Biochemist: The target is a bacterial FAS1 domain-containing protein: MTAADLVDTLKGEGPFTVFAPSDDAFAALPEGTVETLVKPENKDRLTAILLLHVLPGKVMAADVAGQVLDPGTAGGATVHIDGSNGVTVNAANVVTADIECTNGVIHVIDAVLLPSG

The starting minibinder is: MKFNSKEYNRKAKKYRKKLIKVLKKGGSAKEKAKEAREIFKEIKKEMGKAALLGIALNVFLEALVNIDIDEEDFEEIFEEFEEVLEED

The predicted pose of the binder on its target:
């Protein structure tokens, strides 16, 4: 997954749903995880991480309340959204939902979403 | 890095604003990428690779939903980010 895949996402026009980790969530990443991600052989992994945080379409908290979903992200991988008791995305909690933007919505999450693997 | 959470958040917010300013400028993709590269290098030097990763990724995520950015600009700036992150 390369910068060209990011360009393909941009061409999609939106609206998009973005799961944005808080600064504390990024600061909490283990040092070993960051060191692995920045290795040259994992270059395409950075793009995959970015696009794992992006859903095509505008998904508000109300749209997932009481539901459990596995939507596809812009990168093609799926995430597990559980709206049963608040909202979680994989292991991350949504701590601030429904921040409306010009081309979508941002939900702030308390952990970074990482590809399995 | 040796920043507590509050100091980290303050510095991260400062650098995100600087990068967003570059993304919103007029001009060529090459000029924006060169300016962004210098900011990425400053973040890495002051705050480390982990901070660069987090700050830059959040800027790119915001760009997708809040900034009318040219595809060429996004691609070139993201490539500079990757290069700075990989450098020693």

Structural biologist: All structures and binding outcomes here are computed, not measured.

Biochemist: Explain whether the Leu64Ile/Glu86Gln mutant gains or loses affinity compared with the starting design. Binder Leu64, in helix 3, touches target Leu10; Glu86, in helix 4, grazes target Val38 and Lys43.

Structural biologist: It gains predicted affinity and becomes the template, the design that receives further edits. Ile64 reaches target Phe16 and Val54 as well as Leu10, while Gln86 settles against Val38, Lys39, Pro40 and Lys43. Isoleucine's branching may fit that hydrophobic patch better, though either edit could be responsible.

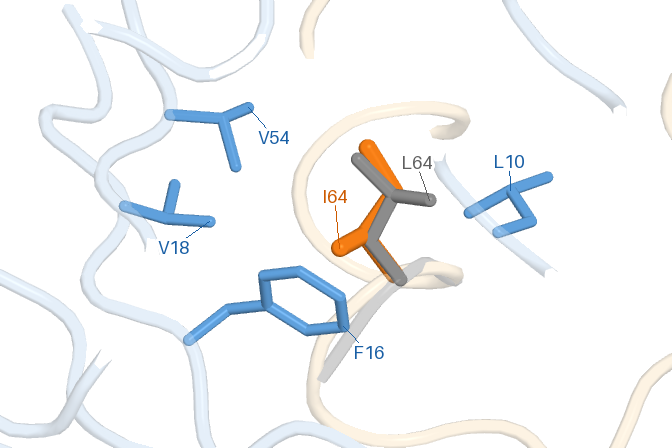
Leu64Ile beside target Leu10, Phe16 and Val54, with the old side chain gray, the new one orange and target residues blue. Only one of the repeated predictions is pictured each time, with dashes for its possible hydrogen bonds; the text follows the consensus of the predictions, so the two can differ.

Biochemist: Could Gly54Trp/Phe74Tyr weaken the interaction? Gly54, in binder helix 3, skims target Phe26, and Phe74, in helix 4, rests on target Leu6.

Structural biologist: Yes, it is predicted to weaken it. Trp54 meets target Asp23 and Phe26, and Tyr74 adds Leu10 and Leu50, but binder Ser5, Tyr8 and Leu57 lose contacts. The bulky tryptophan may push its neighbours off the target.

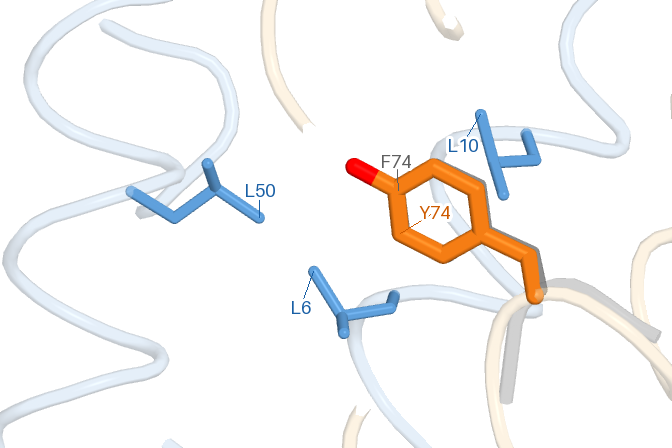
Phe74Tyr with target Leu6, Leu10 and Leu50.

Biochemist: In the model, does Phe78Val/Gln86Met tighten or loosen the complex? Binder Phe78, in helix 4, touches target Ala3, Leu6, Leu46 and Thr47; Gln86 lies along the Val38 to Lys43 stretch.

Structural biologist: It loosens the modelled complex. Val78 keeps only target Ala3 and Leu6, and Met86 only Pro40 and Lys43. Valine is probably too short to bridge the target helices as the ring does.

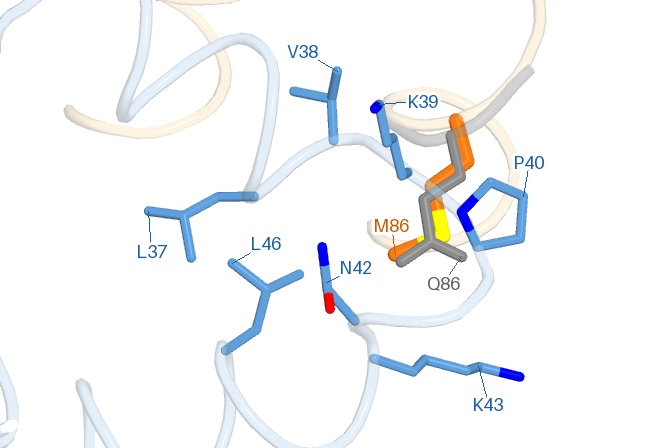
Gln86Met with target Val38, Lys39, Pro40 and Lys43.

Biochemist: Can you tell me whether Asn58Val/Asn66Met damages the interface? In binder helix 3, Asn58 touches target Phe26 and hydrogen-bonds to the Pro21 backbone. Asn66 touches target Cys101 and bonds to the Thr102 backbone.

Structural biologist: Yes, predicted binding suffers. Val58 still meets target Phe26, but Met66 only brushes Thr102. Neither side chain can donate a hydrogen bond, which plausibly leaves the target's backbone without its partners.

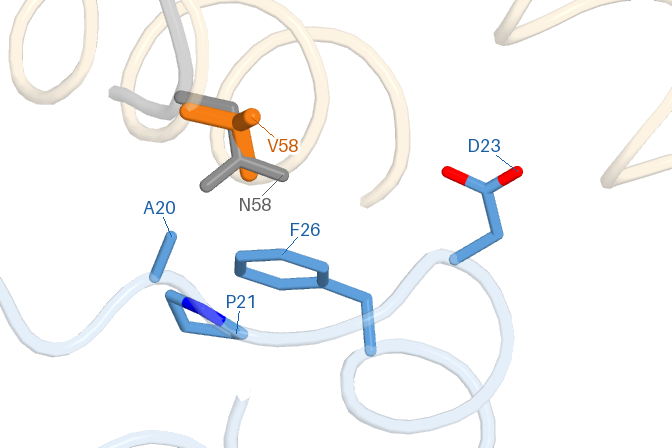
Asn58Val with target Pro21 and Phe26.

Biochemist: Does Asn66His/Glu82Ser gain or lose affinity against the template? Binder Asn66 has that backbone bond, and Glu82, in helix 4, lies against target Lys43 and Leu46.

Structural biologist: It loses predicted affinity. His66 makes no such bond and hardly reaches target Cys101 or Thr102; the shorter Ser82 keeps Lys43 but loses Leu46. Polarity alone seems insufficient at 66, where asparagine's geometry may matter.

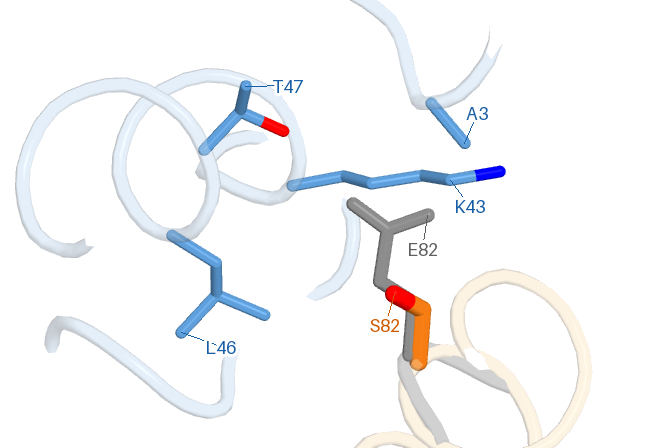
Glu82Ser with target Lys43 and Leu46.

Biochemist: Could Lys2Asp/Phe78His weaken the interaction? Binder Lys2 sits in a loop without lasting target contact, while Phe78 spans from target Ala3 and Leu6 to Leu46 and Thr47.

Structural biologist: Yes, the model expects weaker binding. Asp2 also stays clear, and His78 retains only target Leu6. Together with the valine result, this suggests that 78 needs both size and hydrophobicity, although neither edit there is tested alone.

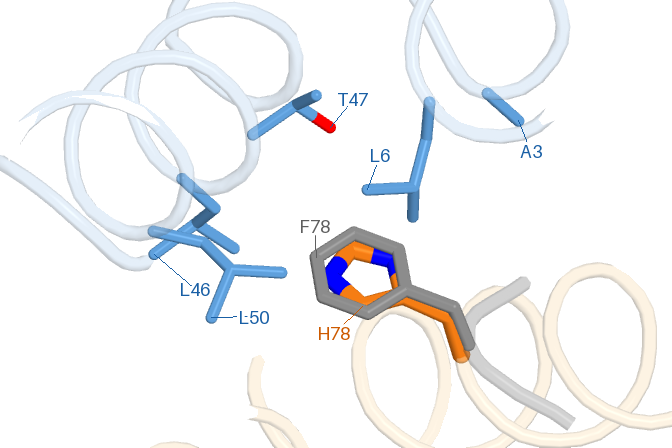
Phe78His with target Ala3, Leu6, Leu46 and Thr47.

Biochemist: Does Tyr8Arg/Glu71Lys tighten or loosen the modelled complex? Tyr8, in binder helix 1, touches target Asp23; Glu71, in helix 4, touches target Val7 and Lys11.

Structural biologist: It tightens the modelled complex, and both edits enter the template. Arg8 forms a salt bridge with target Asp24 and touches Ala27, while binder Ser5 loses its hydrogen bond to Asp24. Lys71 keeps the same neighbours. Positive charge facing the target's aspartates is a plausible explanation.

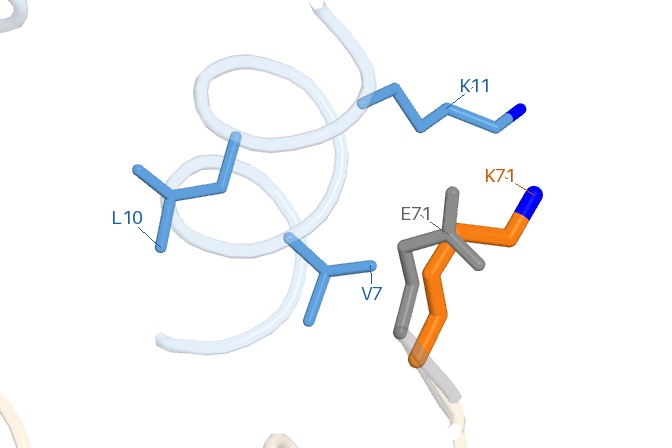
Glu71Lys with target Val7, Leu10 and Lys11.

Biochemist: Would Leu53His/Leu61Arg damage the interface? Both lie in binder helix 3. Leu53 lightly contacts target Leu29, Val34, Leu37 and Leu46, and Leu61 nestles against target Val18, Leu50 and His53.

Structural biologist: Yes, predicted binding suffers severely. The model cannot place the binder reliably, so I cannot describe new contacts. Burying a charge and a polar ring in largely hydrophobic surroundings is probably costly.

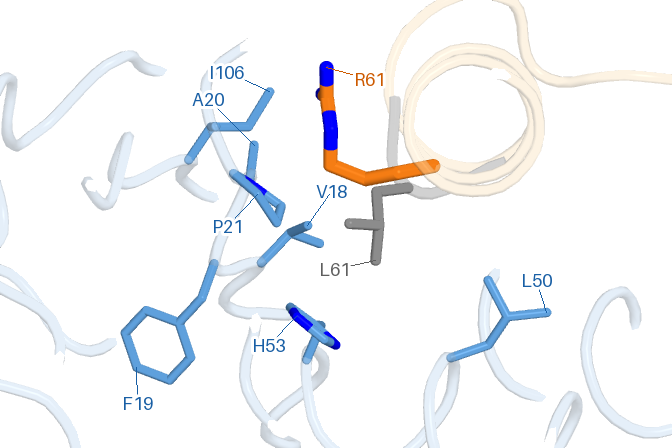
Leu61Arg with target Val18, Leu50 and His53.

Biochemist: Explain whether Ser5Pro/Lys49Leu/Ala50Lys/Glu75Leu gains or loses affinity. Ser5, in binder helix 1, grazes target Asp24. In helix 3, Lys49 touches target Val38 and Ala50 touches Val34. Glu75, in helix 4, covers target Ala3, Ala4 and Val7.

Structural biologist: It gains predicted affinity, and all four edits join the template. Lys50 stretches across target Phe26, Ala27 and Val34, hydrogen-bonds to the Ala27 and Leu29 backbones, and pairs with Glu31. Leu49 adds target Val34, Leu75 covers the same nonpolar patch without a charge, and Pro5 makes no lasting contact. Lysine's greasy stem and charged tip look well matched here, but the credit cannot be divided.

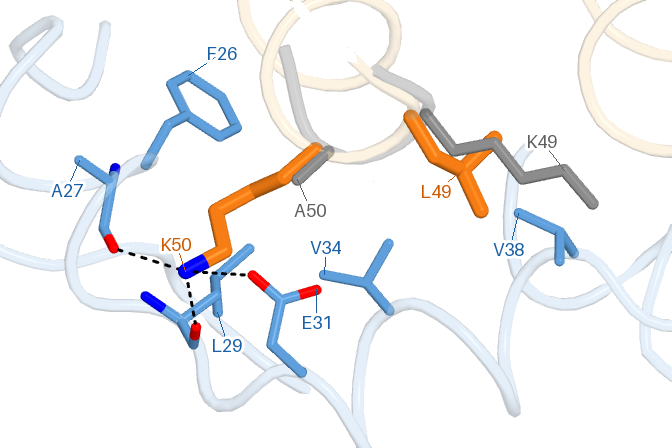
Ala50Lys and Lys49Leu with target Phe26, Ala27, Leu29, Glu31, Val34 and Val38.

Biochemist: Could Asn9Ala/Leu57Ile weaken the interaction? Asn9, in binder helix 1, touches target Asp23 and hydrogen-bonds to Asp24. Leu57, in helix 3, contacts target Phe26 and Leu50.

Structural biologist: Yes, it weakens it in the prediction. Ile57 keeps both partners, whereas Ala9 loses the hydrogen bond and scarcely reaches target Asp23. That missing bond is the likelier cause.

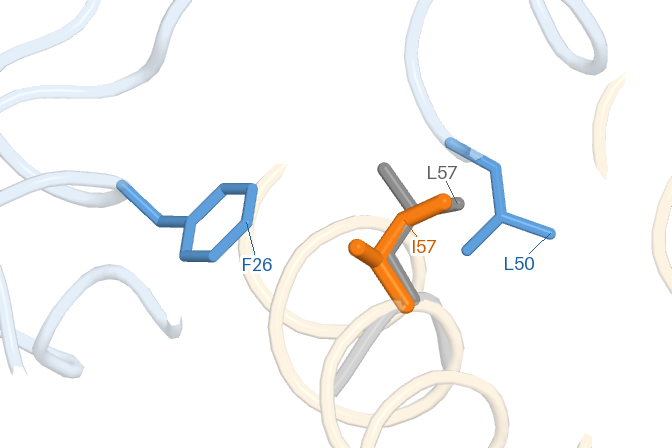
Leu57Ile with target Phe26 and Leu50.

Biochemist: Does Leu57Ile/Glu79Lys tighten or loosen the modelled complex? Binder Leu57 again starts against target Phe26 and Leu50, and Glu79, in helix 4, just brushes target Ala3.

Structural biologist: Neither; predicted binding is about the same, and the template stays. Ile57 holds the same partners, and Lys79 has no steady contact. Isoleucine appears tolerated, which points further toward Asn9Ala as the previous mutant's problem.

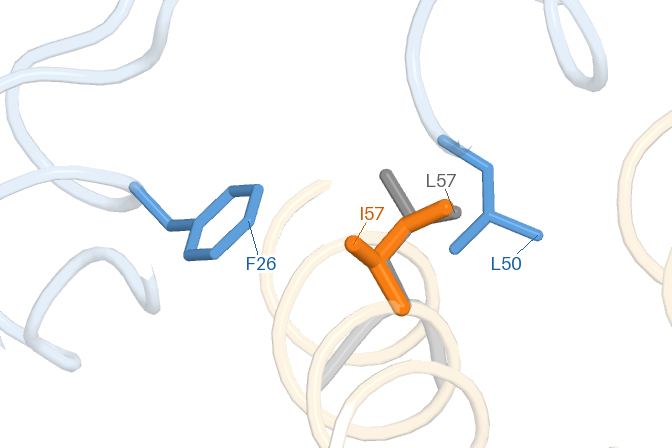
Leu57Ile beside target Phe26 and Leu50.

Biochemist: Can you tell me whether Gly26Lys/Leu57Ile damages the interface? Binder Gly26 is in a loop with no regular target contact, and Leu57 has the same hydrophobic partners as before.

Structural biologist: No, predicted binding holds at about the same level, so the template is unchanged. Binder Lys26 stays off the target, and Ile57 again meets target Phe26 and Leu50. Either aliphatic side chain seems to serve.

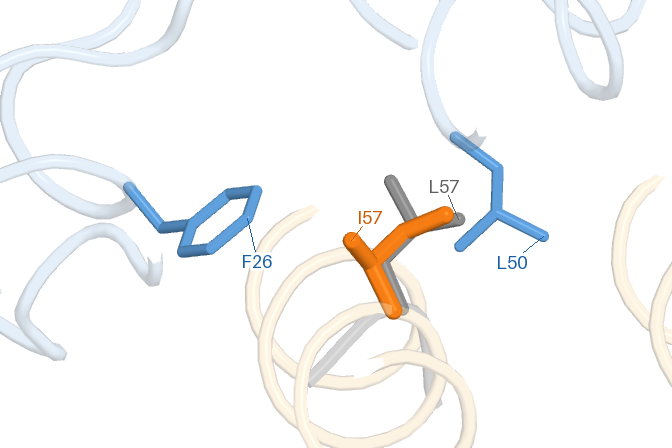
Target Phe26 and Leu50 around Leu57Ile.

Biochemist: Does Lys50Ala/Asp70Ser/Leu75Glu/Gln86Glu gain or lose affinity? Binder Lys50 has its network around target Ala27 and Glu31, and loop residue Asp70 has no stable contact. Leu75 covers target Ala3, Ala4 and Val7, and Gln86 now touches only target Pro40.

Structural biologist: It loses predicted affinity. Ala50 keeps only target Val34, Glu75 loses Val7, Glu86 stays on Pro40, and Ser70 remains uninvolved. Three edits restore starting residues, which supports their replacements as a group; losing the lysine's bonds is the most visible cost.

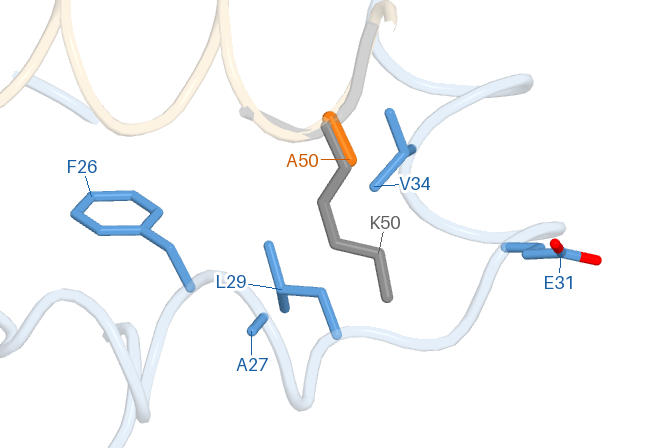
Lys50Ala with target Phe26, Ala27, Leu29, Glu31 and Val34.

Biochemist: Could Leu49Lys/Leu53Ile/Asn58Ser/Val65Gln, all in binder helix 3, weaken the interaction? Leu49 touches target Val34 and Val38, Leu53 touches Val34, and Asn58 bonds to the Pro21 backbone. Val65 sits among target Phe16, Val18, Cys101, Gly104 and Ile106, with backbone hydrogen bonds to Thr102 and Asn103.

Structural biologist: Yes, the predicted weakening is large. Lys49 keeps its partners and Ile53 adds target Leu29 and Leu37, but Ser58 loses its bond. Gln65 retains only target Val18, Cys101 and Ile106, and the backbone bonds vanish, including binder Asn66's. A longer, polar residue probably fits this pocket poorly.

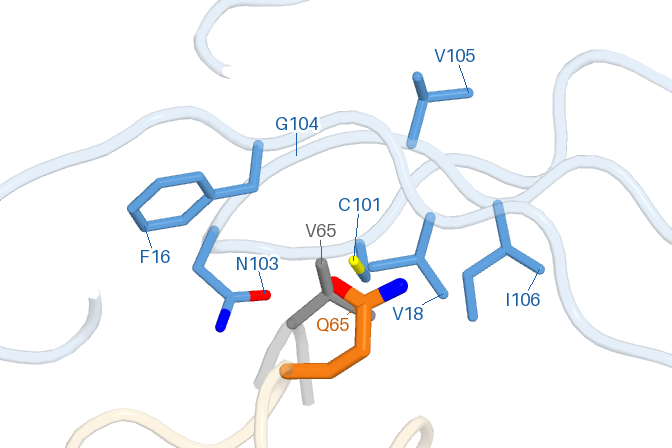
Val65Gln with target Phe16, Val18, Cys101, Asn103 and Ile106.

Biochemist: In the model, does Leu53Lys/Gln86Glu tighten or loosen the complex? Binder Leu53 rests on target Val34, and Gln86 on target Pro40.

Structural biologist: It greatly loosens the modelled complex. Lys53 touches target Val34, Leu37 and Val38 and bonds to the Val34 backbone, and Glu86 forms a salt bridge with Lys43. Those gains don't explain the result; burying lysine's charge among hydrophobic residues may outweigh them.

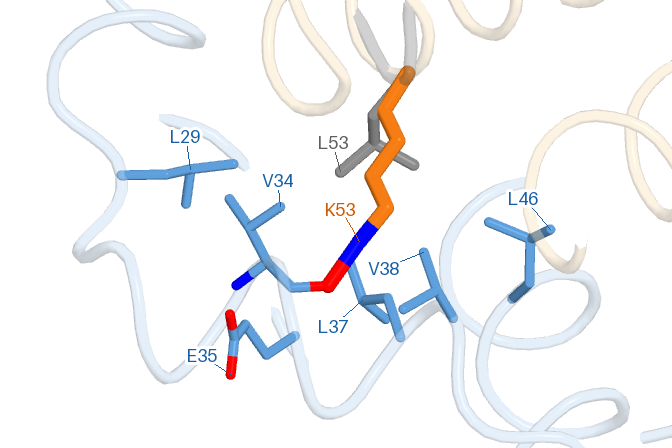
Leu53Lys with target Val34, Leu37 and Val38.

Biochemist: Would Phe60Val/Val65Tyr damage the interface? Phe60, in binder helix 3, touches target Leu50, and Val65 fills its pocket beside the target's Thr102 and Asn103 loop.

Structural biologist: Yes, predicted binding suffers greatly. Val60 still meets target Leu50, but Tyr65 keeps only Cys101 and Ile106. The loop hydrogen bonds from binder positions 65 and 66 disappear, while binder Asp68 and Ile69 pick up target Lys11. Tyrosine is probably too large and shifts the binder.

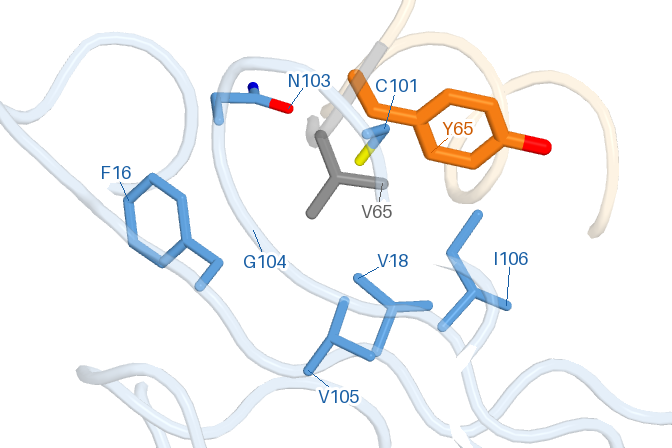
Val65Tyr with target Phe16, Val18, Cys101, Asn103 and Ile106.

Biochemist: Which design is best overall?

Structural biologist: The template carrying Ser5Pro/Tyr8Arg/Lys49Leu/Ala50Lys/Leu64Ile/Glu71Lys/Glu75Leu/Glu86Gln, predicted to bind far better than the start, with a confidently modelled interface: MKFNPKERNRKAKKYRKKLIKVLKKGGSAKEKAKEAREIFKEIKKEMGLKALLGIALNVFLEAIVNIDIDKEDFLEIFEEFEEVLQED

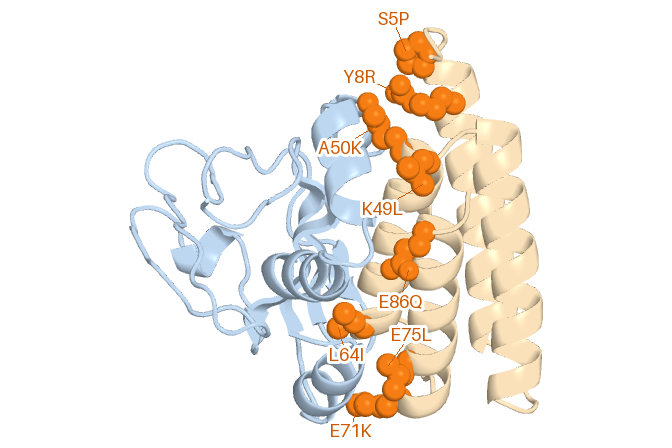
The final complex, with the target pale blue, the binder pale orange and side chains that differ from the start as orange spheres.

Biochemist: What does this target want from a binder?

Structural biologist: With the caveat that edits always come in groups, the predictions favor a hydrophobic face on binder helix 3: leucine at 49, 53 and 61, leucine or isoleucine at 57, isoleucine at 64, and a compact valine at 65, where the backbone bonds to the target's loop. Helix 4 extends that face with Phe74, Leu75 and a large nonpolar ring at 78.

Around it, they favor asparagines at binder 58 and 66 for the target's backbone, Lys50 reaching target Glu31, and Arg8, Asn9 and Arg16 facing target Asp23 and Asp24. They argue against charge at binder 53 or 61, bulk at 54 or 65, a smaller or polar residue at 78, and giving up the asparagines' hydrogen bonds.